The target is a polyketide cyclase from Dehalococcoides, or possibly one domain of it: MIKYLFKTVWHFDAPPQKVWELIKDARSMPEWWPGVKRFEILSKEQEMLQGCRIQTAVKGLTGDLNFELEITKAVPFGEIVMQSRGDLTGQGVWTLTADNGNTISTYIWEVSTTGRLMNFLGFVFKPLFIWNHNRVMKAGYTALKKRL

The starting binder is a nanobody of 126 residues: QVQLQESGGGLVQAGGSLRLSCAASGSISSLNAMGWYRQAPGKEREFVAGIINGRSTYYADSVKGRFTISRDNAKNTVYLQMNSLKPEDTAVYYCAVDRPDEDTTFVDGEVEFAYWGQGTQVTVSS

Computed backbone of the complex, before any changes:
Amino acid sequence: MIKYLFKTVWHFDAPPQKVWELIKDARSMPEWWPGVKRFEILSKEQEMLQGCRIQTAVKGLTGDLNFELEITKAVPFGEIVMQSRGDLTGQGVWTLTADNGNTISTYIWEVSTTGRLMNFLGFVFKPLFIWNHNRVMKAGYTALKKRL
Amino acid sequence: QVQLQESGGGLVQAGGSLRLSCAASGSISSLNAMGWYRQAPGKEREFVAGIINGRSTYYADSVKGRFTISRDNAKNTVYLQMNSLKPEDTAVYYCAVDRPDEDTTFVDGEVEFAYWGQGTQVTVSS
């Protein structure tokens, strides 16, 4: 089992309240975020609130990665904490910090991957997995900046 | 503009213990990764331990079970508790922190750190 931890930092020329309003609308993510194939909220509320469960699929190296997210903490304009189960198992913390009227968005994503193929080809798979993750996150950053 | 100050090094007998501290100041948050490296004379600097977000810890195989890394996020201070010390642990120990406000990736303890302390000498006599 290989454990990955990604810290991704985004900078926006907008206050945290504006950034928060865009990220809380989870239903639209597959429409604007390349690499997010499915983001389906399973609860009656259609916002990312504590207790919200979300069926997620993202583009992987050889096909879609399917996993369920559960929001375990949501602090408006500040923080979303989530747990992941499925093809990507672990936890994530999305933090918004004000910076002189702008926003620093920090996403820490700690996930484990398993499988005989990954263990067998680990030295090759690790760089490709990191590359794919970074590609998906860069696309999301670019798309979200345009919506602000 | 991050400054790192190590302390706690010294001379110790084999089997003994030391606790290293590293205080970070400047533009740094509780979300930064911090860690320890060491360098013995004539050898390359090697990873010892790292901690991210105060919860995820990583260790080199040579120190697993003997060393413990911890962090006080309120003080931006990282600690390295070193037990059962061996002469081969003799080295200058460096504190490190990743770049504030930039991307970082860990894979099984591999991290690219950007800021380094001046180091503290640890000497383990036989």
């Amino acid at each position: 089992m290989i454990k990955y931890l990604f810290k991704t930092v985004w900078h926006f020329d907008a206050p945290p309240q504006k950034v928060w309003e865009l990220i809380k609308d989870a239903r639209s993510m597959p429409e604007w975020w390349p690499g997010v194939k499915r983001f389906e909220i399973l609860s009656k509320e259609q916002e990312m609130l504590q207790g919200c469960r979300i069926q997620t699929a993202v583009k992987g190296l050889t096909g879609d990665l399917n996993f369920e997210l559960e929001i375990t903490k949501a602090v408006p304009f500040g923080e979303i904490v989530m747990q992941s189960r499925g093809d990507l198992t672990g936890q994530g913390v999305w933090t918004l910090t004000a910076d002189n009227g702008n926003t620093i968005s920090t996403y820490i994503w700690e996930v484990s991957t398993t499988g005989r193929l990954m263990n067998f080809l680990g030295f090759v798979f690790k760089p490709l997995f990191i590359w794919n993750h970074n590609r998906v996150m860069k696309a999301g950053y670019t798309a979200l900046k345009k919506r602000l | 503009q991050v400054q790192l100050q190590e302390s706690g090094g010294g001379l110790v007998q084999a089997g003994g213990s030391l606790r290293l501290s590293c205080a970070a100041s400047g533009s740094i948050s509780s979300l930064n990764a911090m860690g320890w490296y060491r360098q013995a004379p004539g050898k390359e600097r090697e990873f010892v331990a790292g901690i991210i977000n105060g919860r995820s810890t990583y260790y080199a195989d040579s120190v697993k079970g003997r060393f413990t890394i911890s962090r006080d996020n309120a003080k931006n201070t990282v600690y390295l508790q070193m037990n059962s010390l061996k002469p081969e642990d003799t080295a200058v120990y460096y504190c490190a922190v990743d770049r504030p406000d930039e991307d970082t990736t860990f894979v099984d303890g591999e991290v690219e750190f950007a800021y380094w302390g001046q180091g503290t000498q640890v000497t383990v006599s036989s």

The site centers on the target's first strand. The binder's CDR3 loop runs alongside it, with residues 104, 106 and 108 pairing backbone to backbone with the target's Lys7, Leu5 and Lys3. Binder residues 105 and 107 reach a neighboring helix, while CDR1 and CDR2 rest on the sheet. Numbering is sequential along each chain, with no antibody scheme. Every structure and binding outcome here is computed, not measured.

Each step alters the baseline, the best design so far, and is compared with it. Substitutions are always in the binder.

Does predicted binding get worse or better with Ala33→Ile and Thr105→Ile? Better, and this becomes the baseline. In CDR1, Ile33 just reaches the target's Leu5, where alanine had no steady contact. In CDR3, Ile105 keeps threonine's place against the target's Phe6 and Ile130. Greasier side chains plausibly suit these nonpolar partners, though the credit cannot be divided.

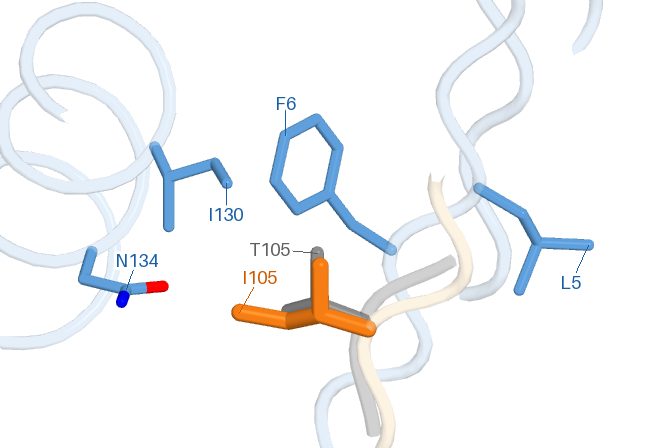
Thr105→Ile near the target's Phe6 and Ile130, with the old side chain gray, the new one orange and target residues blue. Only one of the repeated predictions is pictured each time, with dashes for its possible hydrogen bonds; some don't hold up in repeat predictions, and the text doesn't count them.

Is modelled binding preserved, improved or reduced following Leu31→Ile and Tyr58→Thr? Greatly reduced, so the baseline stays. Leu31 in CDR1 lay against the target's Thr95 and Thr106, and Tyr58 in CDR2 against its Lys3. The variant finds no reliable placement, so its contacts are unknown. Either the shifted branch at 31 or the missing ring at 58 could spoil the fit.

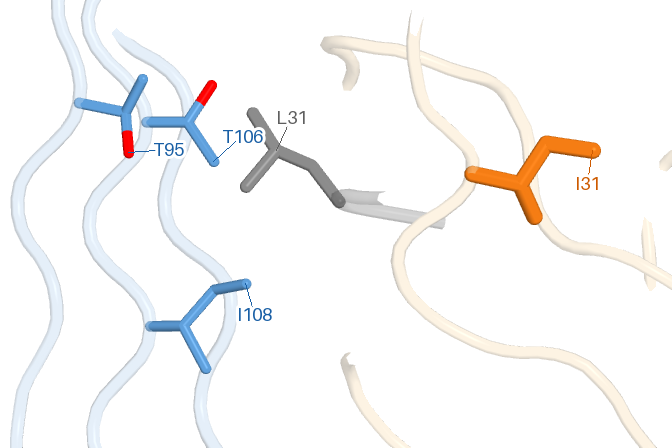
Leu31→Ile laid onto the earlier pose, near the target's Thr95, Thr106 and Ile108.

Do Tyr58→Trp and Phe106→Met help or harm predicted binding? They help, and both are carried forward. Trp58 trades the target's Lys3 for its Leu5 and Glu110, hydrogen bonding to the glutamate. An indole offers both a broad nonpolar face and an NH donor, which may suit this mixed patch. Met106 in CDR3 keeps the backbone pairing with the target's Leu5 but loses phenylalanine's packing there. Trp58 looks the likelier contributor, though it is not tested alone.

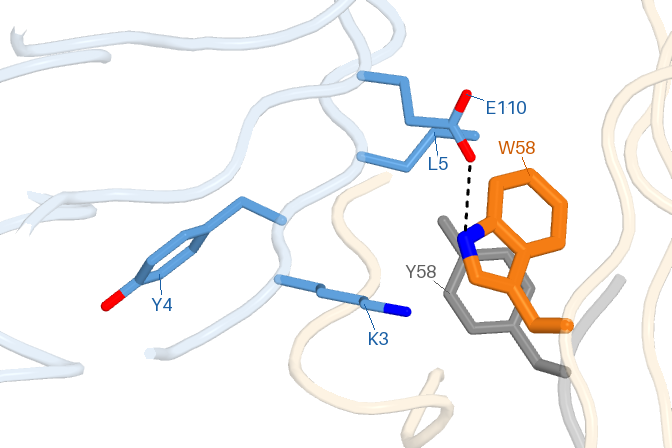
Tyr58→Trp beside the target's Lys3, Tyr4, Leu5 and Glu110.

Do Leu31→Glu, Arg99→Tyr and Asp101→Ile raise computed binding? They don't; they lower it, and are dropped. The binder sits differently. Glu31 keeps a backbone hydrogen bond to the target's Lys7 but leaves its Thr95 and Thr106 for Ile104. In CDR3, Tyr99 loses arginine's faint contact with that lysine, while Ile101, formerly only grazing the target, settles against it. Losing leucine's nonpolar fit may be the cost.

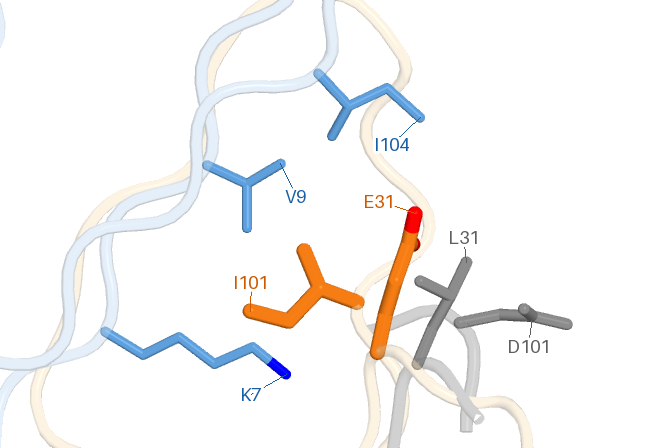
Leu31→Glu and Asp101→Ile near the target's Lys7, Val9 and Ile104, with the old binder laid onto the new pose.

Is binding expected to be worse or better with Asp108→Asn and Glu112→Asp? Most likely neither, and the baseline stands. Asn108 still lies against the target's Ile2 and hydrogen bonds to the backbone of its Lys3, but the salt bridge to its Lys126 is gone. Binder position 112 has no steady contact either way. The salt bridge therefore seems dispensable.

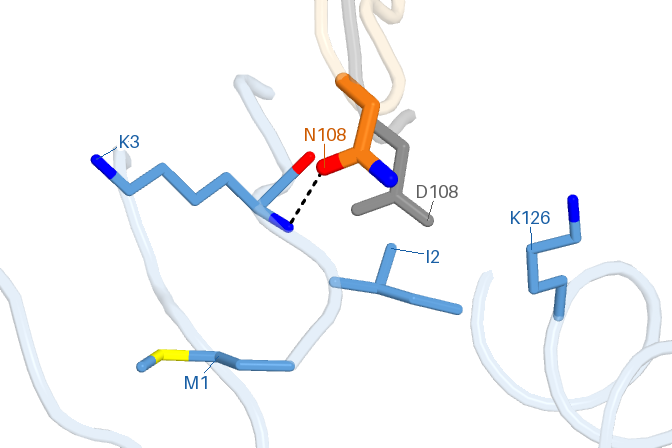
Asp108→Asn among the target's Met1, Ile2, Lys3 and Lys126.

Do Ser56→Arg and Val107→Trp preserve, improve or reduce predicted binding? They reduce it sharply and are discarded. Arg56 in CDR2 keeps serine's hydrogen bond to the target's Gln91, adding contact with its Val93 and a salt bridge to its Glu110. Trp107 meets the same target residues as valine: Tyr4, Lys126 and Ile130. Next door, however, binder Asp108 loses its hydrogen bonds to the target's Lys3, suggesting that the bulky ring pries the paired strands apart.

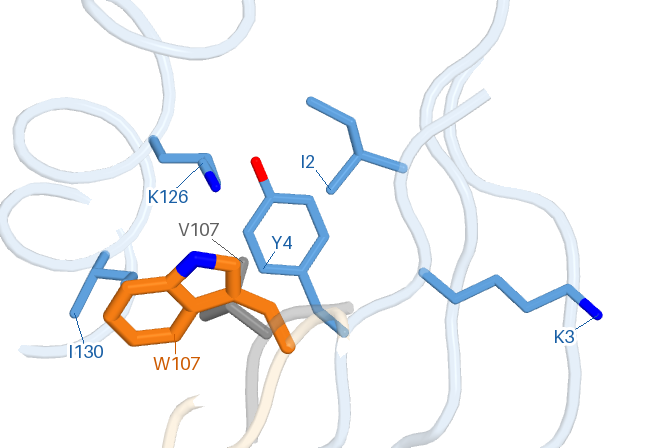
Val107→Trp near the target's Tyr4, Lys126 and Ile130.

Are Asn32→Trp and Ser56→Arg predicted to help or harm binding? They harm it, so neither stays. Trp32 in CDR1 only brushes the target's Lys7, as asparagine did. Arg56 again bridges to the target's Glu110, but binder Leu31 loses its backbone bond to Lys7. Binder Arg55 pairs with the target's Glu79 while also nearing the like charge of its Lys73. New salt bridges evidently guarantee no gain.

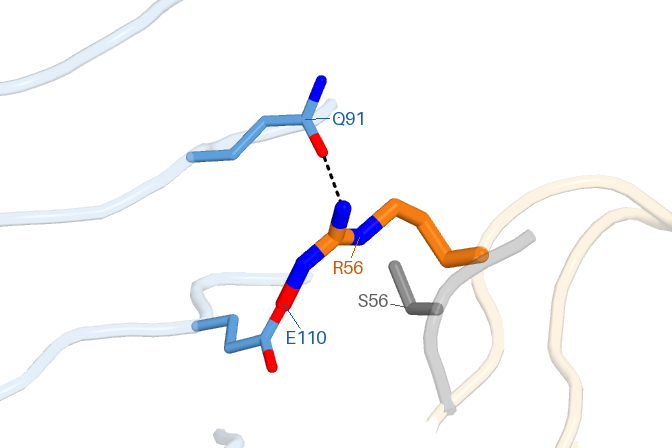
Ser56→Arg beside the target's Gln91 and Glu110.

Is modelled binding raised by Leu31→Phe and Asp108→Gly? It isn't; it falls a long way, and the baseline holds. Phe31 keeps the backbone bond to the target's Lys7 but no longer rests on its Thr95 and Thr106. Gly108 retains only the backbone pairing with the target's Lys3. Glycine has no side chain to cover the target's Ile2, and its flexibility may loosen the strand.

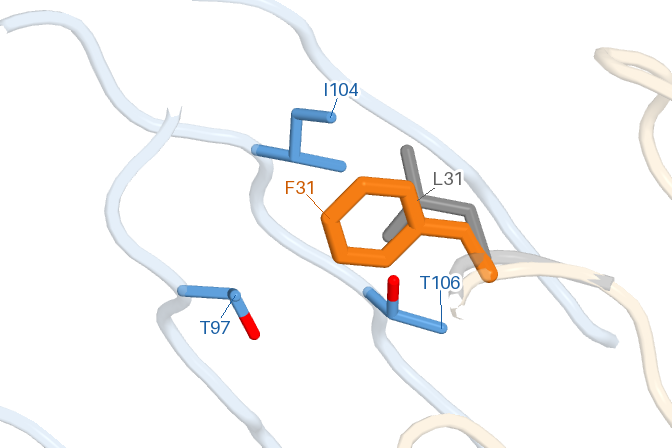
Leu31→Phe near the target's Thr97, Ile104 and Thr106, with the old binder laid onto the new pose.

Does the binding prediction get worse or better with Leu31→Val, Ile33→Val and Val107→Ile? Much worse, so all are set aside. Val31 loses the bond to the target's Lys7 and shifts from its Thr95 toward Ile108, still touching Thr106. Val33 no longer reaches the target's Leu5. Ile107 keeps valine's partners, though binder Asp108 loses its salt bridge. The shortened CDR1 side chains may leave the sheet poorly covered.

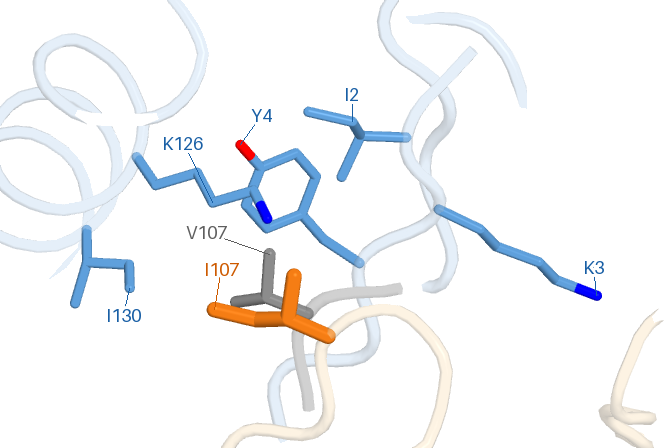
Val107→Ile beside the target's Tyr4, Lys126 and Ile130.

Is computed binding preserved, improved or reduced after Asp103→Asn and Asp108→Glu? Roughly preserved, leaving the baseline unchanged. Asn103 in CDR3 still touches the target's Thr8 and hydrogen bonds to the backbone of its Val9. Glu108 keeps the contacts with the target's Ile2 and Lys3 but not the salt bridge to its Lys126. Neither aspartate appears essential when its replacement can make the same hydrogen bonds.

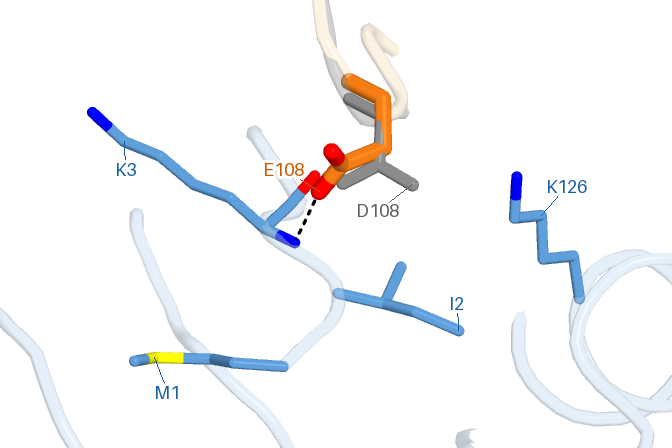
Asp108→Glu among the target's Met1, Ile2, Lys3 and Lys126.

Do Ser56→Gly, Asp98→Glu and Ile105→Val help or harm modelled binding? Neither, really, and they are not kept. Glu98 in CDR3 preserves the salt bridge to the target's Lys7, but the binder adopts another pose. Gly56 loses the bond to the target's Gln91, and Val105 leaves its Phe6 and Ile130 to skim the area around His11. The contacts do not explain why these losses cost so little.

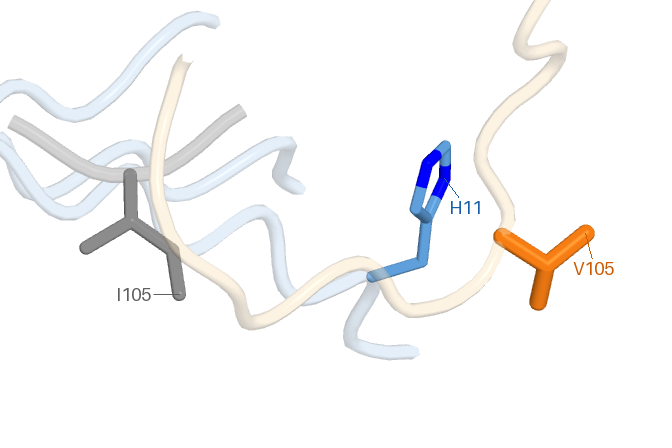
Ile105→Val near the target's His11, with the old binder laid onto the new pose.

Do Ile52→Lys and Ile105→Asp raise predicted binding? They don't; they lower it severely and are rejected. No dependable pose emerges. Ile52 in CDR2 rested on the target's Ile108, and Ile105 on its Phe6 and Ile130. Both substitutions would put a charge against hydrocarbon, where shedding water is costly, so either could be responsible.

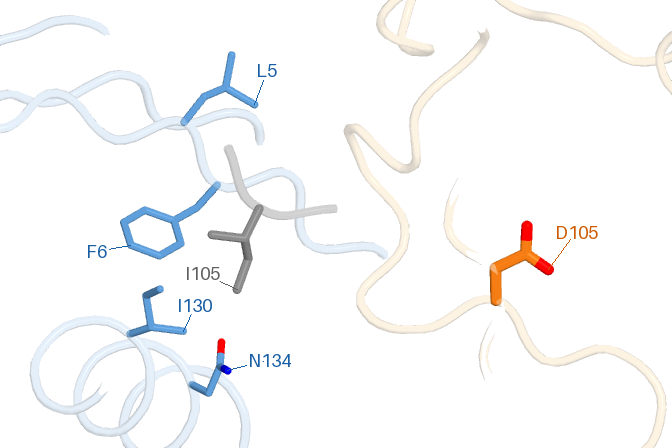
Ile105→Asp laid onto the earlier pose, near the target's Phe6 and Ile130.

Is expected binding worse or better with Trp58→Phe and Glu102→Asp? Most likely neither, so the baseline remains. In an altered pose, Phe58 covers the target's Leu5 and Ile108 but cannot hydrogen bond to its Glu110. Asp102 in CDR3 gives up only slight contact with the target's Lys7 and Val9. Nonpolar packing may make up for the missing bond.

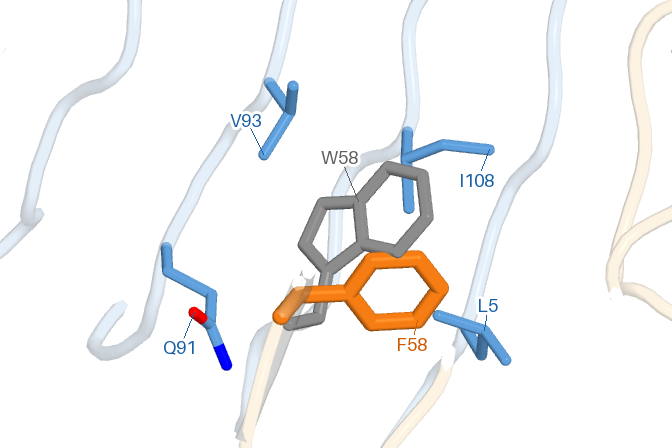
Trp58→Phe near the target's Leu5 and Ile108, with the old binder laid onto the new pose.

Do the predictions show binding preserved, improved or reduced following Leu31→Pro, Ile33→Leu and Val107→Ile? Heavily reduced, and nothing is carried forward. The variant cannot be placed with confidence. Proline restricts the backbone where Leu31 bonded to the target's Lys7, which could distort CDR1. The other substitutions reshape side chains that met the target's Leu5 and Tyr4, so the cause remains open.

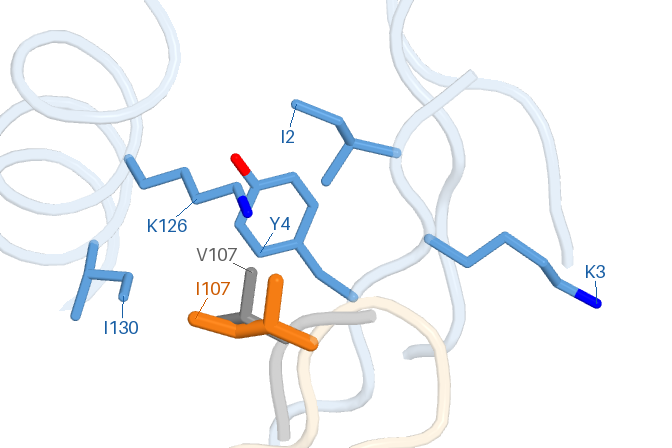
Val107→Ile with the target's Tyr4, Lys126 and Ile130.

Are Trp58→Leu and Asp108→Val expected to help or harm binding? Neither, really, and the baseline is retained. Leu58 leaves the target's Leu5 and Glu110 for its Gln91. Val108 abandons the first strand for the target's Asn134 and Met137. Because the pose differs, this says little about whether either residue suits the original arrangement.

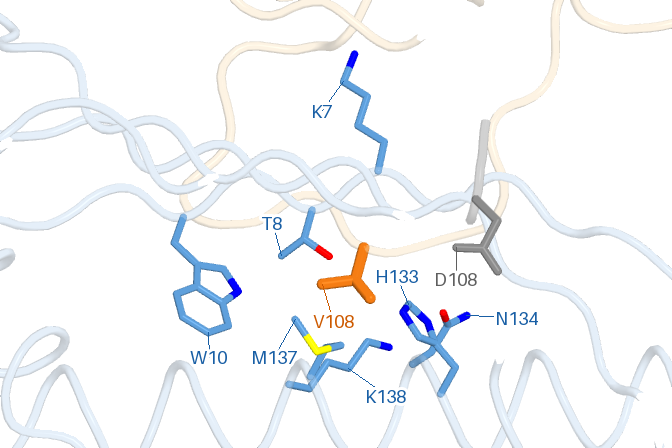
Asp108→Val near the target's Asn134 and Met137, with the old binder laid onto the new pose.

Do Ile52→Val, Asp108→Asn and Val111→Ser raise modelled binding? They do, by a wide margin, giving a new baseline. Val52 touches the target's Leu5 and Glu110 as well as its Ile108. Asn108 keeps the strand contacts without the salt bridge, and position 111 in CDR3 makes no steady contact before or after. Elsewhere, binder Ile33, Trp58 and Met106 gain packing on the target's Lys7, Tyr4 and Leu5 respectively, while Asp103 and Val107 shed some contact. Since Asn108 earlier came with no gain, the smaller Val52 may be letting the binder settle closer, though an indirect effect of Ser111 is possible.

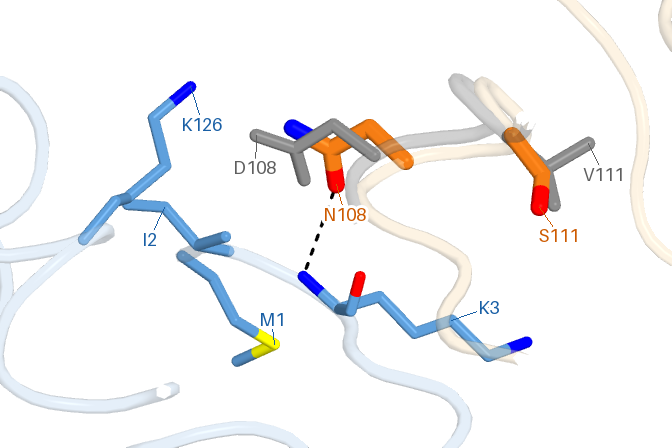
Asp108→Asn and Val111→Ser, with the target's Met1, Ile2, Lys3 and Lys126.

Does predicted binding get worse or better with Val107→Ile and Asn108→Gly? Far worse, so the baseline stays. Ile107 reaches the target's Lys126 and Ile130 as well as its Tyr4. Gly108, however, loses contact with the target's Ile2 and keeps only the backbone pairing with its Lys3, and binder Val52 slips off the target's Glu110. Glycine may again weaken the strand's end, but Ile107 also appears only in poorer designs.

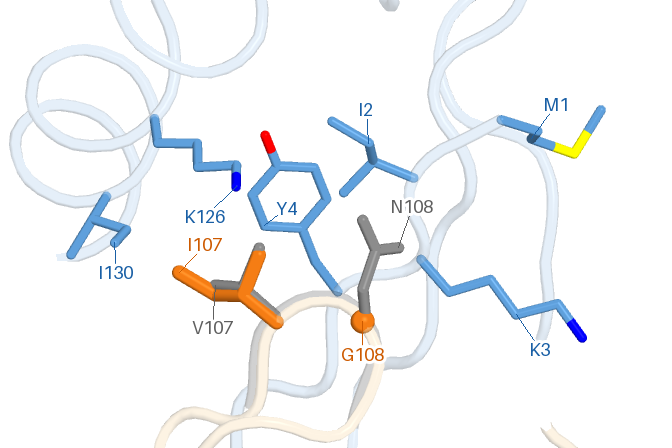
Val107→Ile and Asn108→Gly near the target's Ile2, Lys3, Tyr4, Lys126 and Ile130.

The best design overall carries Ala33→Ile, Ile52→Val, Tyr58→Trp, Thr105→Ile, Phe106→Met, Asp108→Asn and Val111→Ser. It has a confidently modelled interface and is predicted to bind far better than the start.

Its sequence is: QVQLQESGGGLVQAGGSLRLSCAASGSISSLNIMGWYRQAPGKEREFVAGIVNGRSTWYADSVKGRFTISRDNAKNTVYLQMNSLKPEDTAVYYCAVDRPDEDTIMVNGESEFAYWGQGTQVTVSS

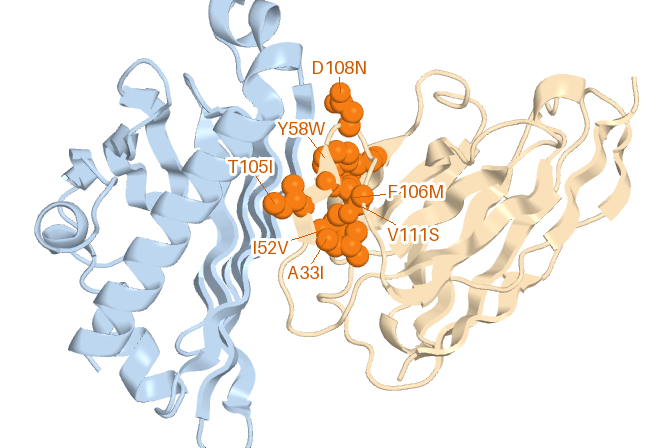
The whole final complex, with the target pale blue, the binder pale orange and side chains that differ from the start as orange spheres.

The predictions favor a CDR3 that pairs with the target's first strand through binder positions 104, 106 and 108. They favor isoleucine at 105 against the target's Phe6 and Ile130, compact valine at 107 against its Tyr4, and an acid at 98 for its Lys7. Position 108 seems to want a side chain that covers the target's Ile2 and hydrogen bonds to its backbone, with no charge required.

On the sheet, they favor binder Leu31 over the target's Thr95 and Thr106, and Ile33, Val52, Trp58 and Met106 gathered around its Leu5. Binder Ser56 and Trp58 supply hydrogen bonds to the target's Glu110.

They disfavor replacing Leu31, placing charges at binder positions 52 or 105, arginine at 56, anything larger than valine at 107, and glycine at 108. Because the substitutions always came in groups, each preference is an inference.